# Mutating a helical minibinder against an immunity protein 30 domain

The starting design is a 94-residue, four-helix minibinder that lies against a mostly helical surface of its target, an immunity protein 30 domain-containing protein from Eubacteriales. All structures here are computed, and every effect on binding is a judgment drawn from the modelled interface, not a measurement.

Target sequence: MIWKDAVFQALDAQKLFEDDAHRSRFKELTDCYAGASFFTKGLCKCMYLSCWDDEHFLIMLDMLNQLSLKANMNLDDMHENGELMAEEKTDYENHVMRLSCAFLMNQPFEKESLPEDLEPEGRYIIDRALEAAAVIDHVNGVENTPS

Starting binder sequence: DDRRIIRRIARLLRRLYREVTPDEDERREVREAIFFAFIILIPHSNGRTPDVDEFDKGLEKHRRRLARITSPPELFEELMEIIERLVEEAREER

In silico complex, binder last:
């Protein structure tokens, strides 16, 4: 069994996909890039979150754009100084951008940094993404396991 | 200079994804192209090592897929020209 299929099976068995569309988008995206030299567990975590719906995909695009604009900056400074700058983003969208960046860099995300009044739907999505990220981290020892 | 190119790429990709592709198969191909485009722009962010053959194969794959999109193809062509230039510059600086 190759790593991408083991991850998909584990996420699906734990009912971590929100619906059939989320499942299909994730499978298609990971099928496209699994095995590539740039494909990491961090990128796979980003793929789970970005495939949630179109709005989360666009938030991920904005995160990637900002990292590209700041290519010469120390990414730890960006992460440690809080959220990536995102014009015209809500507080929730900024939190998702920060989570996406932490996933991409394979760095921890502190749930305690989220405000206590975060809307239940948003907290649910972030909690599910963190749960999926843990599953992704724990799938090891199979063919094509990424870094 | 590079910042202007990157901002242009981001605006084109957002416009393409949001405005151009109502068909789910086309949206899938655009999602995949977006990940490819930005991976070449963030060399240290996901732990990858540059691979010239992998870039060449990825570029050709996404070019063929995007050429079949029935949405405004000139937007795809502009995006692919920008990506091709960035790949060539990275190859020359290798």
């Amino acid at each position: 069994m190759i790593w991408k299929d083991a991850v998909f099976q584990a996420l699906d068995a734990q009912k971590l996909f929100e619906d059939d569309a989320h499942r299909s988008r994730f499978k298609e995206l990971t099928d496209c890039y699994a095995g590539a030299s740039f494909f990491t567990k961090g990128l796979c975590k980003c793929m789970y979150l970005s495939c949630w719906d179109d709005e989360h995909f666009l938030i991920m695009l904005d995160m990637l754009n900002q990292l590209s604009l700041k290519a010469n900056m120390n990414l730890d400074d960006m992460h440690e100084n809080g959220e990536l700058m995102a014009e015209e983003k809500t507080d929730y969208e900024n939190h998702v951008m920060r989570l996406s960046c932490a996933f991409l860099m394979n760095q921890p995300f502190e749930k305690e940094s989220l405000p206590e009044d975060l809307e239940p739907e948003g907290r649910y999505i972030i909690d599910r993404a963190l749960e999926a990220a843990a599953v992704i981290d724990h799938v090891n020892g199979v063919e094509n396991t990424p870094s | 200079d590079d910042r202007r190119i990157i901002r242009r790429i981001a605006r084109l990709l957002r416009r393409l994804y949001r405005e151009v592709t109502p068909d789910e198969d086309e949206r899938r191909e655009v999602r995949e192209a977006i990940f490819f485009a930005f991976i070449i722009l963030i060399p240290h962010s996901n732990g990858r090592t540059p691979d010239v053959d992998e870039f060449d194969k990825g570029l050709e794959k996404h070019r063929r897929r995007l050429a079949r999109i029935t949405s405004p193809p000139e937007l795809f062509e502009e995006l692919m020209e920008i990506i091709e230039r960035l790949v060539e510059e990275a190859r020359e600086e290798r």

Target residues are always labelled as such; all others belong to the binder. Helix 2 supplies the hydrophobic center of the interface, with F35 against target L29, Y33, L43, M47, F57 and M60, and F38 against target L61, L64 and N65. Its R27 and R31 form salt bridges with target D54 and E28, respectively. Helix 1 runs alongside, from I6 on target L69 to Y17 on target D54, F57 and L58. From helix 3, E54 hydrogen bonds to S37 in a target loop, and H62 to target Y33.

Each design is compared with the template, the best design so far, which is initially the starting design.

## A to D at position 10, N to Y at 46, D to E at 51 and E to Q at 54

The binder with these mutations is expected to bind the target far less avidly than the template. It has no reliable modelled pose, so only the old contacts offer clues. A10 packs against target N65, where a charge may fit poorly, and E54 hydrogen bonds to both the side chain and backbone of target S37, which a neutral amide may do less well. N46 and D51 only graze the target. The template stays.

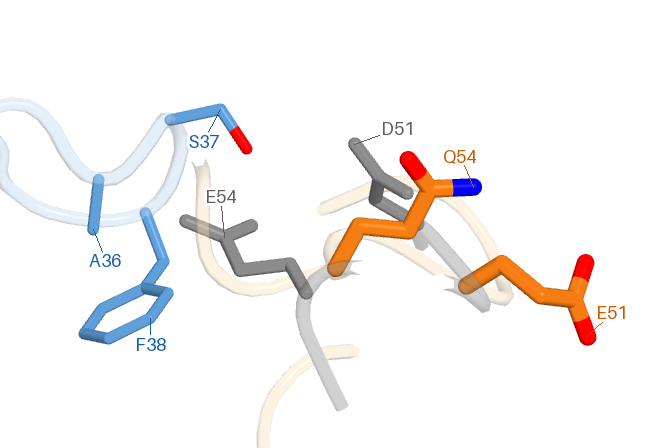
E to Q at position 54 and D to E at 51 near target A36, S37 and F38, with old side chains gray, new ones orange and target residues blue. These views use one predicted model apiece and draw its polar contacts as dashes; a bond that most other predictions lack is treated as absent in the text.

## R to A at position 31, F to L at 35 and N to S at 46

Given these mutations, the binder is predicted to bind much worse, and they are dropped. No dependable pose emerges. Alanine cannot reproduce R31's salt bridge with target E28 or its packing on target R25 and F57, while leucine offers less bulk to the hydrophobic patch around F35. Either could contribute.

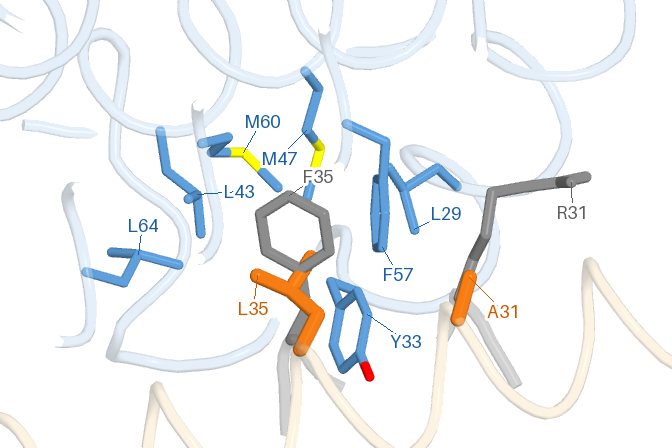
F to L at position 35 and R to A at 31, with target L29, Y33, F57 and nearby residues.

## R to E at position 3, I to L at 34 and F to L at 35

With these mutations engineered in, the target is predicted to find the binder a tighter partner, and this design becomes the template. Position 3 leaves target L69, and position 34, in helix 2, moves from target F57 to L61. L35 keeps only target L29, Y33 and M60, so the gain is not explained by more extensive packing. Leucine is evidently acceptable at 35, which turns suspicion for the previous result toward position 31 or 46.

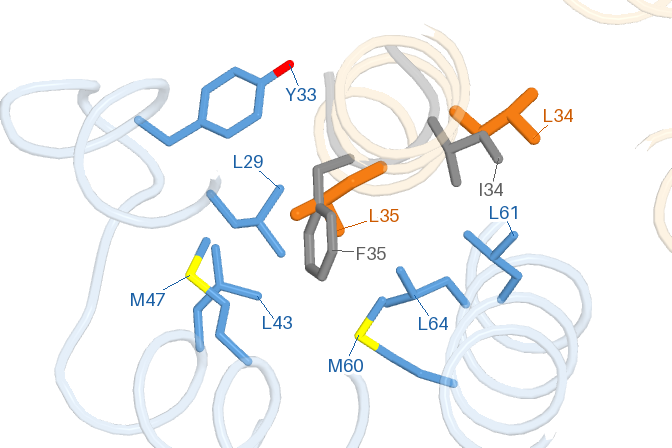
F to L at position 35 and I to L at 34, with target L29, Y33, M60, L61 and their neighbors.

## I to V at position 6 and K to T at 61

Predicted binding worsens with this pair, and the template is unchanged. V6 still packs on target L69 and adds a backbone hydrogen bond to target N65, while position 61, in helix 3, loses a marginal contact with target C32. These small differences do not clearly account for the decline.

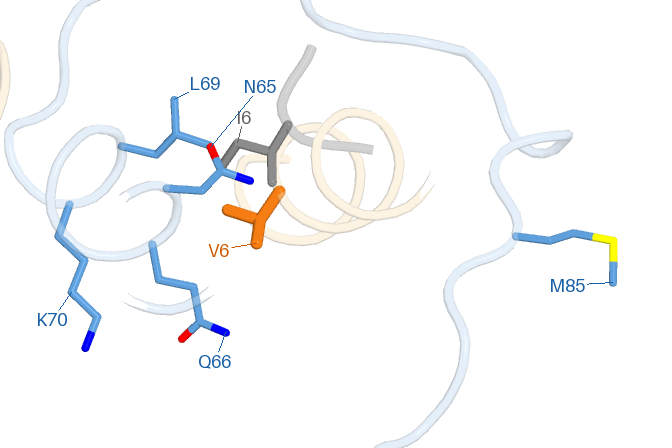
I to V at position 6, with target N65, L69 and surrounding residues.

## I to W at position 5, I to L at 6 and R to E at 27

Computed against the template, the outcome is strongly negative for binding, and the design is set aside. Its placement is uncertain. I5 has no lasting target contact, and leucine preserves the hydrophobic character of position 6. The charge reversal at 27 is the likeliest cause, since it replaces the salt bridge to target D54 with potential repulsion.

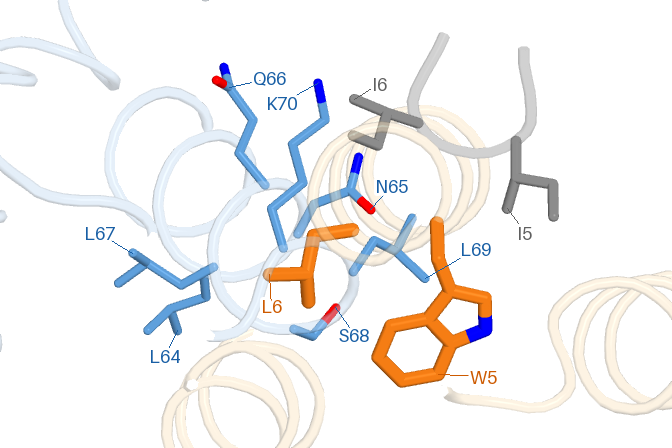
I to L at position 6 and I to W at 5, overlaid on the template's pose near target N65, S68 and L69.

## L to I at position 13 and L to V at 34

This variant is predicted to be about as effective a binder as the template, which is retained. Both positions pack on target L61 before and after, suggesting that this contact tolerates modest changes in aliphatic shape.

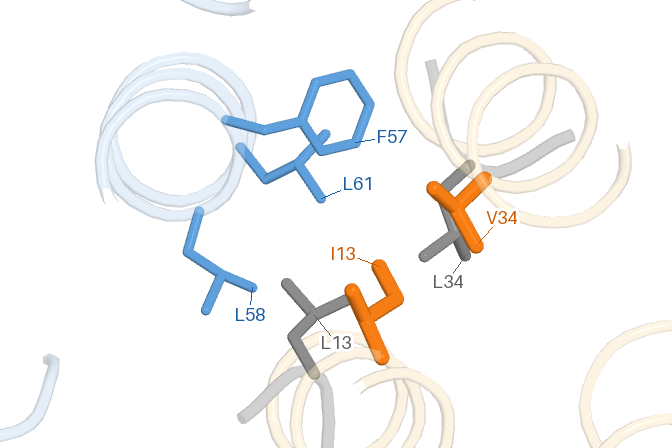
L to I at position 13 and L to V at 34, with target F57, L58 and L61.

## I to Y at position 9, E to D at 24, L to F at 35 and E to L at 54

This design is expected to bind far less avidly than the template and is not kept. Neither Y9 nor D24 holds a target contact. The restored F35 regains target L43 and M47, but the pose shifts, and L54 retains only packing on target F38. Leucine's side chain cannot hydrogen bond to target S37, a loss that may outweigh the added hydrophobic contact.

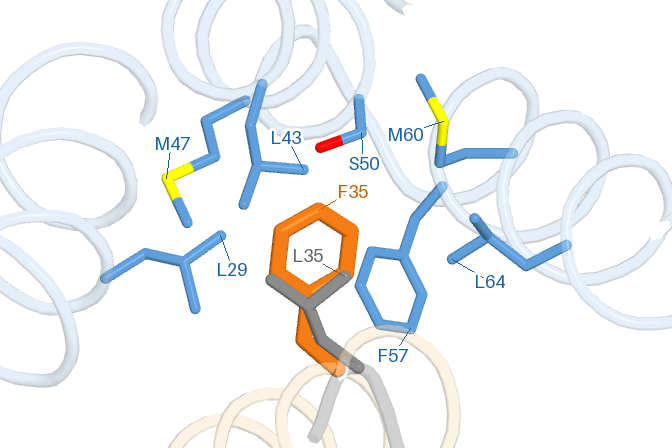
L to F at position 35, with target L29, L43, M47, M60 and nearby residues.

## R to E at position 14 and R to P at 27

If given these two mutations, the binder is predicted to bind much worse, so the template stands. No trustworthy pose is found. R14, in helix 1, only brushes target L58 in the template. Proline at 27 removes the salt bridge to target D54 and may also distort helix 2, since it lacks a backbone amide hydrogen.

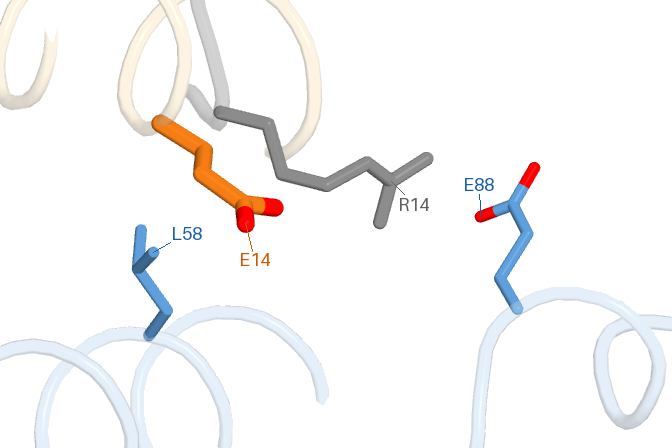
R to E at position 14, overlaid on the template's pose beside target L58 and E88.

## R to Y at position 14, R to H at 28 and L to N at 34

The target is expected to find this design a much looser partner, and it is discarded. The complex cannot be modelled with confidence. Asparagine puts a polar amide where leucine or valine packs on target L61, a plausible penalty, although replacing R28, which rests on target E28, could also matter.

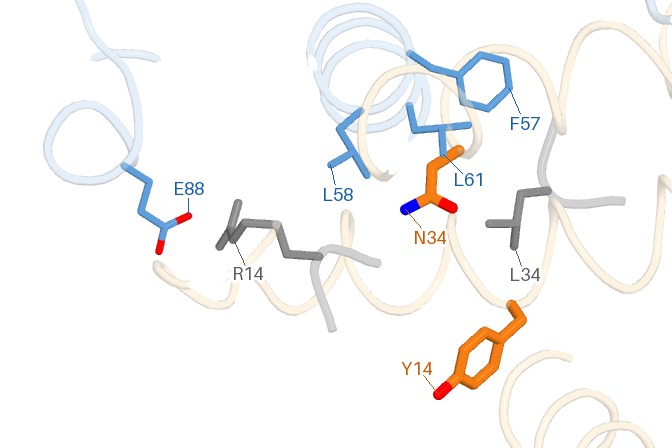
R to Y at position 14 and L to N at 34, overlaid on the template's pose with target F57, L58, L61 and E88.

## R to K at position 31, E to R at 32, F to W at 38 and L to M at 86

Predicted binding worsens sharply, with no settled pose, and the template remains. L86 lies off the interface in helix 4, but the other mutations all alter the binding face of helix 2. Lysine keeps the charge of R31 without its flat guanidinium group, arginine reverses the charge beside target C32, and tryptophan may crowd target L64 and N65. Their effects cannot be separated.

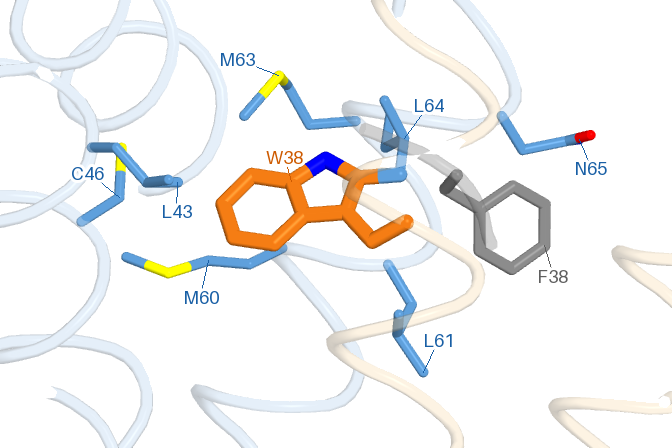
F to W at position 38, with target L61, L64, N65 and their neighbors.

## P to M at position 43 and G to M at 58

The computed outcome is positive for binding, and both mutations enter the template. G58, in helix 3, makes no steady contact, whereas M58 reaches target Y33, A36 and F38. Its flexible, nonpolar side chain plausibly fills unused space beside the target loop. M43 stays off the target, but removing proline may relax helix 2 and contribute as well. The pose shifts, bringing S45 onto target S68 and taking E54 off target F38.

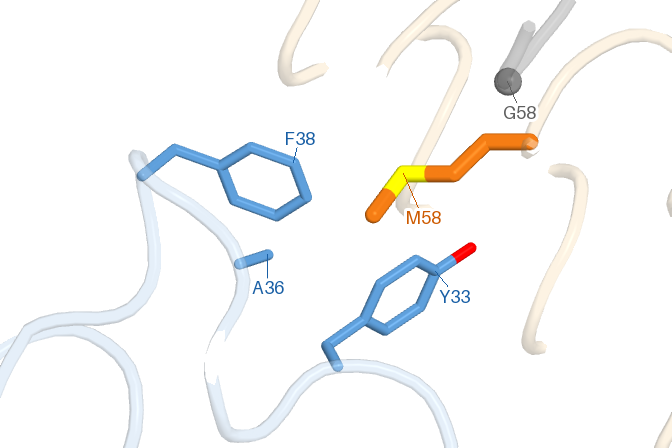
G to M at position 58, with target Y33, A36 and F38.

## I to Y at position 9, Y to W at 17 and L to K at 75

This variant is a weaker predicted binder than the template and is not carried forward. W17 adds packing on target L61 but loses tyrosine's hydrogen bond to target D54, and R31 now lies near the like charge of target R25. Positions 9 and 75 make no stable target contact, so any effect of theirs is probably indirect.

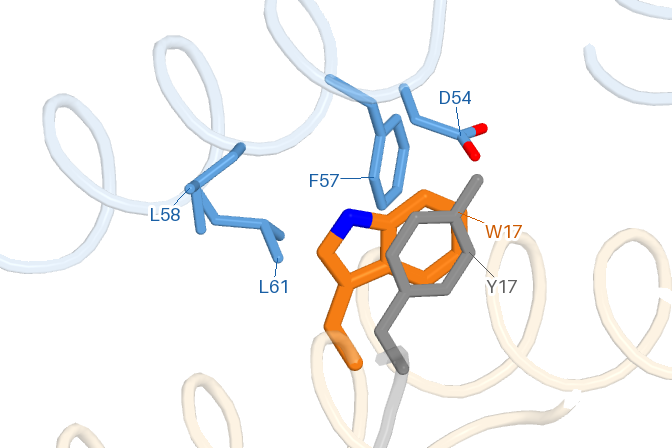
Y to W at position 17, with target D54, F57, L58 and L61.

## D to N at position 2, A to R at 10, I to L at 42 and S to A at 45

The binder with these mutations is expected to bind more avidly, and it becomes the template. R10 packs on target L84, which alanine only grazes, and N2 lightly touches target N72. In helix 2, L42 keeps target L67 while giving up target L64 and S68, and A45 stays on target S68. Y17 loses target F57. Arginine's reach and the helix-forming tendency of leucine and alanine may help, but no single mutation can be credited.

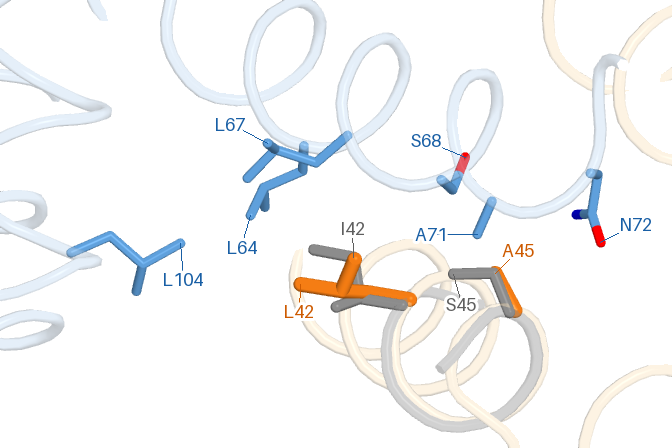
I to L at position 42 and S to A at 45, with target L64, L67, S68 and nearby residues.

## F to I at position 36 and I to M at 39

Given this pair, the binder is predicted to bind worse, and the template is kept. I36 adds target F38 to its contact with target Y33, and M39 extends from target F38 to target L43 and L64. The wider contacts leave the decline unexplained, although losing an aromatic partner for target Y33 may play a part.

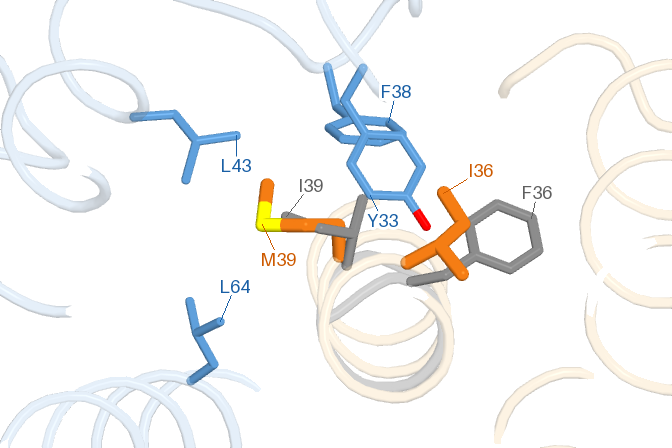
I to M at position 39 and F to I at 36, with target Y33, F38, L43 and L64.

## R to F at position 14, F to L at 36, L to Q at 41 and E to L at 54

The target is expected to find this design a far looser partner, and it is not adopted. F14 gains packing on target L58 and L84, Q41 settles on target S68, and L36 remains on target Y33. However, L54 again forfeits the hydrogen bonds to target S37, M58 leaves target A36, and H62 loses its bond to target Y33. A weakened hold by helix 3 is a reasonable explanation.

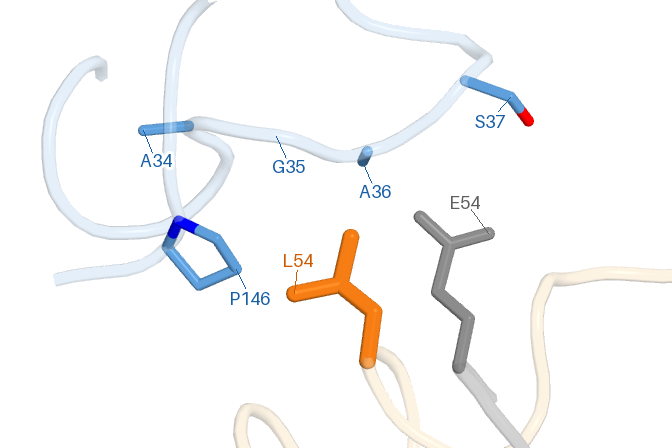
E to L at position 54, with target G35, A36, S37 and nearby residues.

## L to A at position 41 and E to R at 54

Predicted binding worsens greatly, leaving the template in place. Position 41 only skims target S68 with either side chain, whereas R54 loses its hold on the target loop entirely and the pose shifts. Glutamine, leucine and arginine at 54 all accompany large losses, suggesting that target S37 favors a carboxylate partner, though none is tested alone.

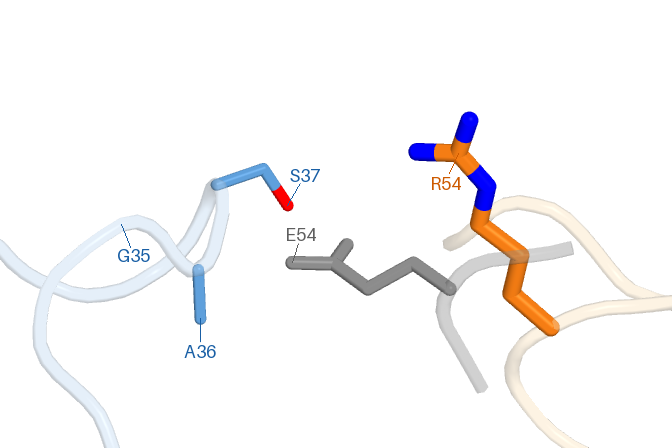
E to R at position 54, with target G35, A36 and S37.

## N to D at position 2, I to V at 6, E to A at 32 and A to L at 45

Against the template, the computed outcome is strongly negative for binding, and the mutations are dropped. V6 and L45 preserve contacts with target L69 and S68, respectively, while D2 loses a faint one with target N72. A32 keeps the backbone hydrogen bond to target Y33 but no longer packs on target C32. Although E24 gains a salt bridge with target R25, like charges also approach: E29 nears target E28, and R31 nears target R25. Lost packing and repulsion may both contribute.

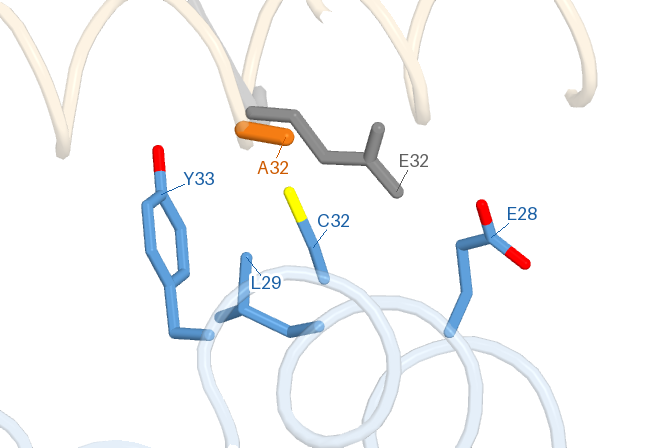
E to A at position 32, with target E28, L29, C32 and Y33.

## The final design

The best design carries D to N at position 2, R to E at 3, A to R at 10, I to L at 34, F to L at 35, I to L at 42, P to M at 43, S to A at 45 and G to M at 58. It is predicted to bind far better than the starting design, with a confidently modelled interface.

Final binder sequence: DNERIIRRIRRLLRRLYREVTPDEDERREVREALLFAFIILLMHANGRTPDVDEFDKMLEKHRRRLARITSPPELFEELMEIIERLVEEAREER

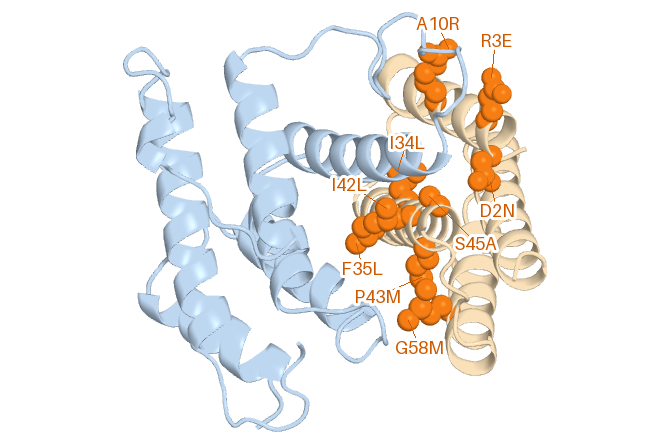
The final complex, with the target pale blue, the binder pale orange and side chains that differ from the start as orange spheres.

## What the target wants from a binder

The predictions favor a hydrophobic face on helix 2: an aliphatic residue at 34 for target L61, leucine at 35 for target L29 and Y33, phenylalanine at 36 and 38, isoleucine at 39 and leucine at 42. Methionine at 58 extends this surface to the target loop. Along helix 1, they favor isoleucine at 6 for target L69, arginine at 10 for target L84 and tyrosine at 17 for target D54 and L58.

Around this center, the favored designs keep E54 for target S37, R27 for target D54 and H62 for target Y33, with R31 packed on target R25 and F57 and E32 on target C32. The predictions argue against replacing the charged residues at 27, 31, 32 and 54, putting a polar side chain at 34, or trading hydrogen bonds for extra packing. Because the mutations come in groups, these preferences remain inferences about individual positions.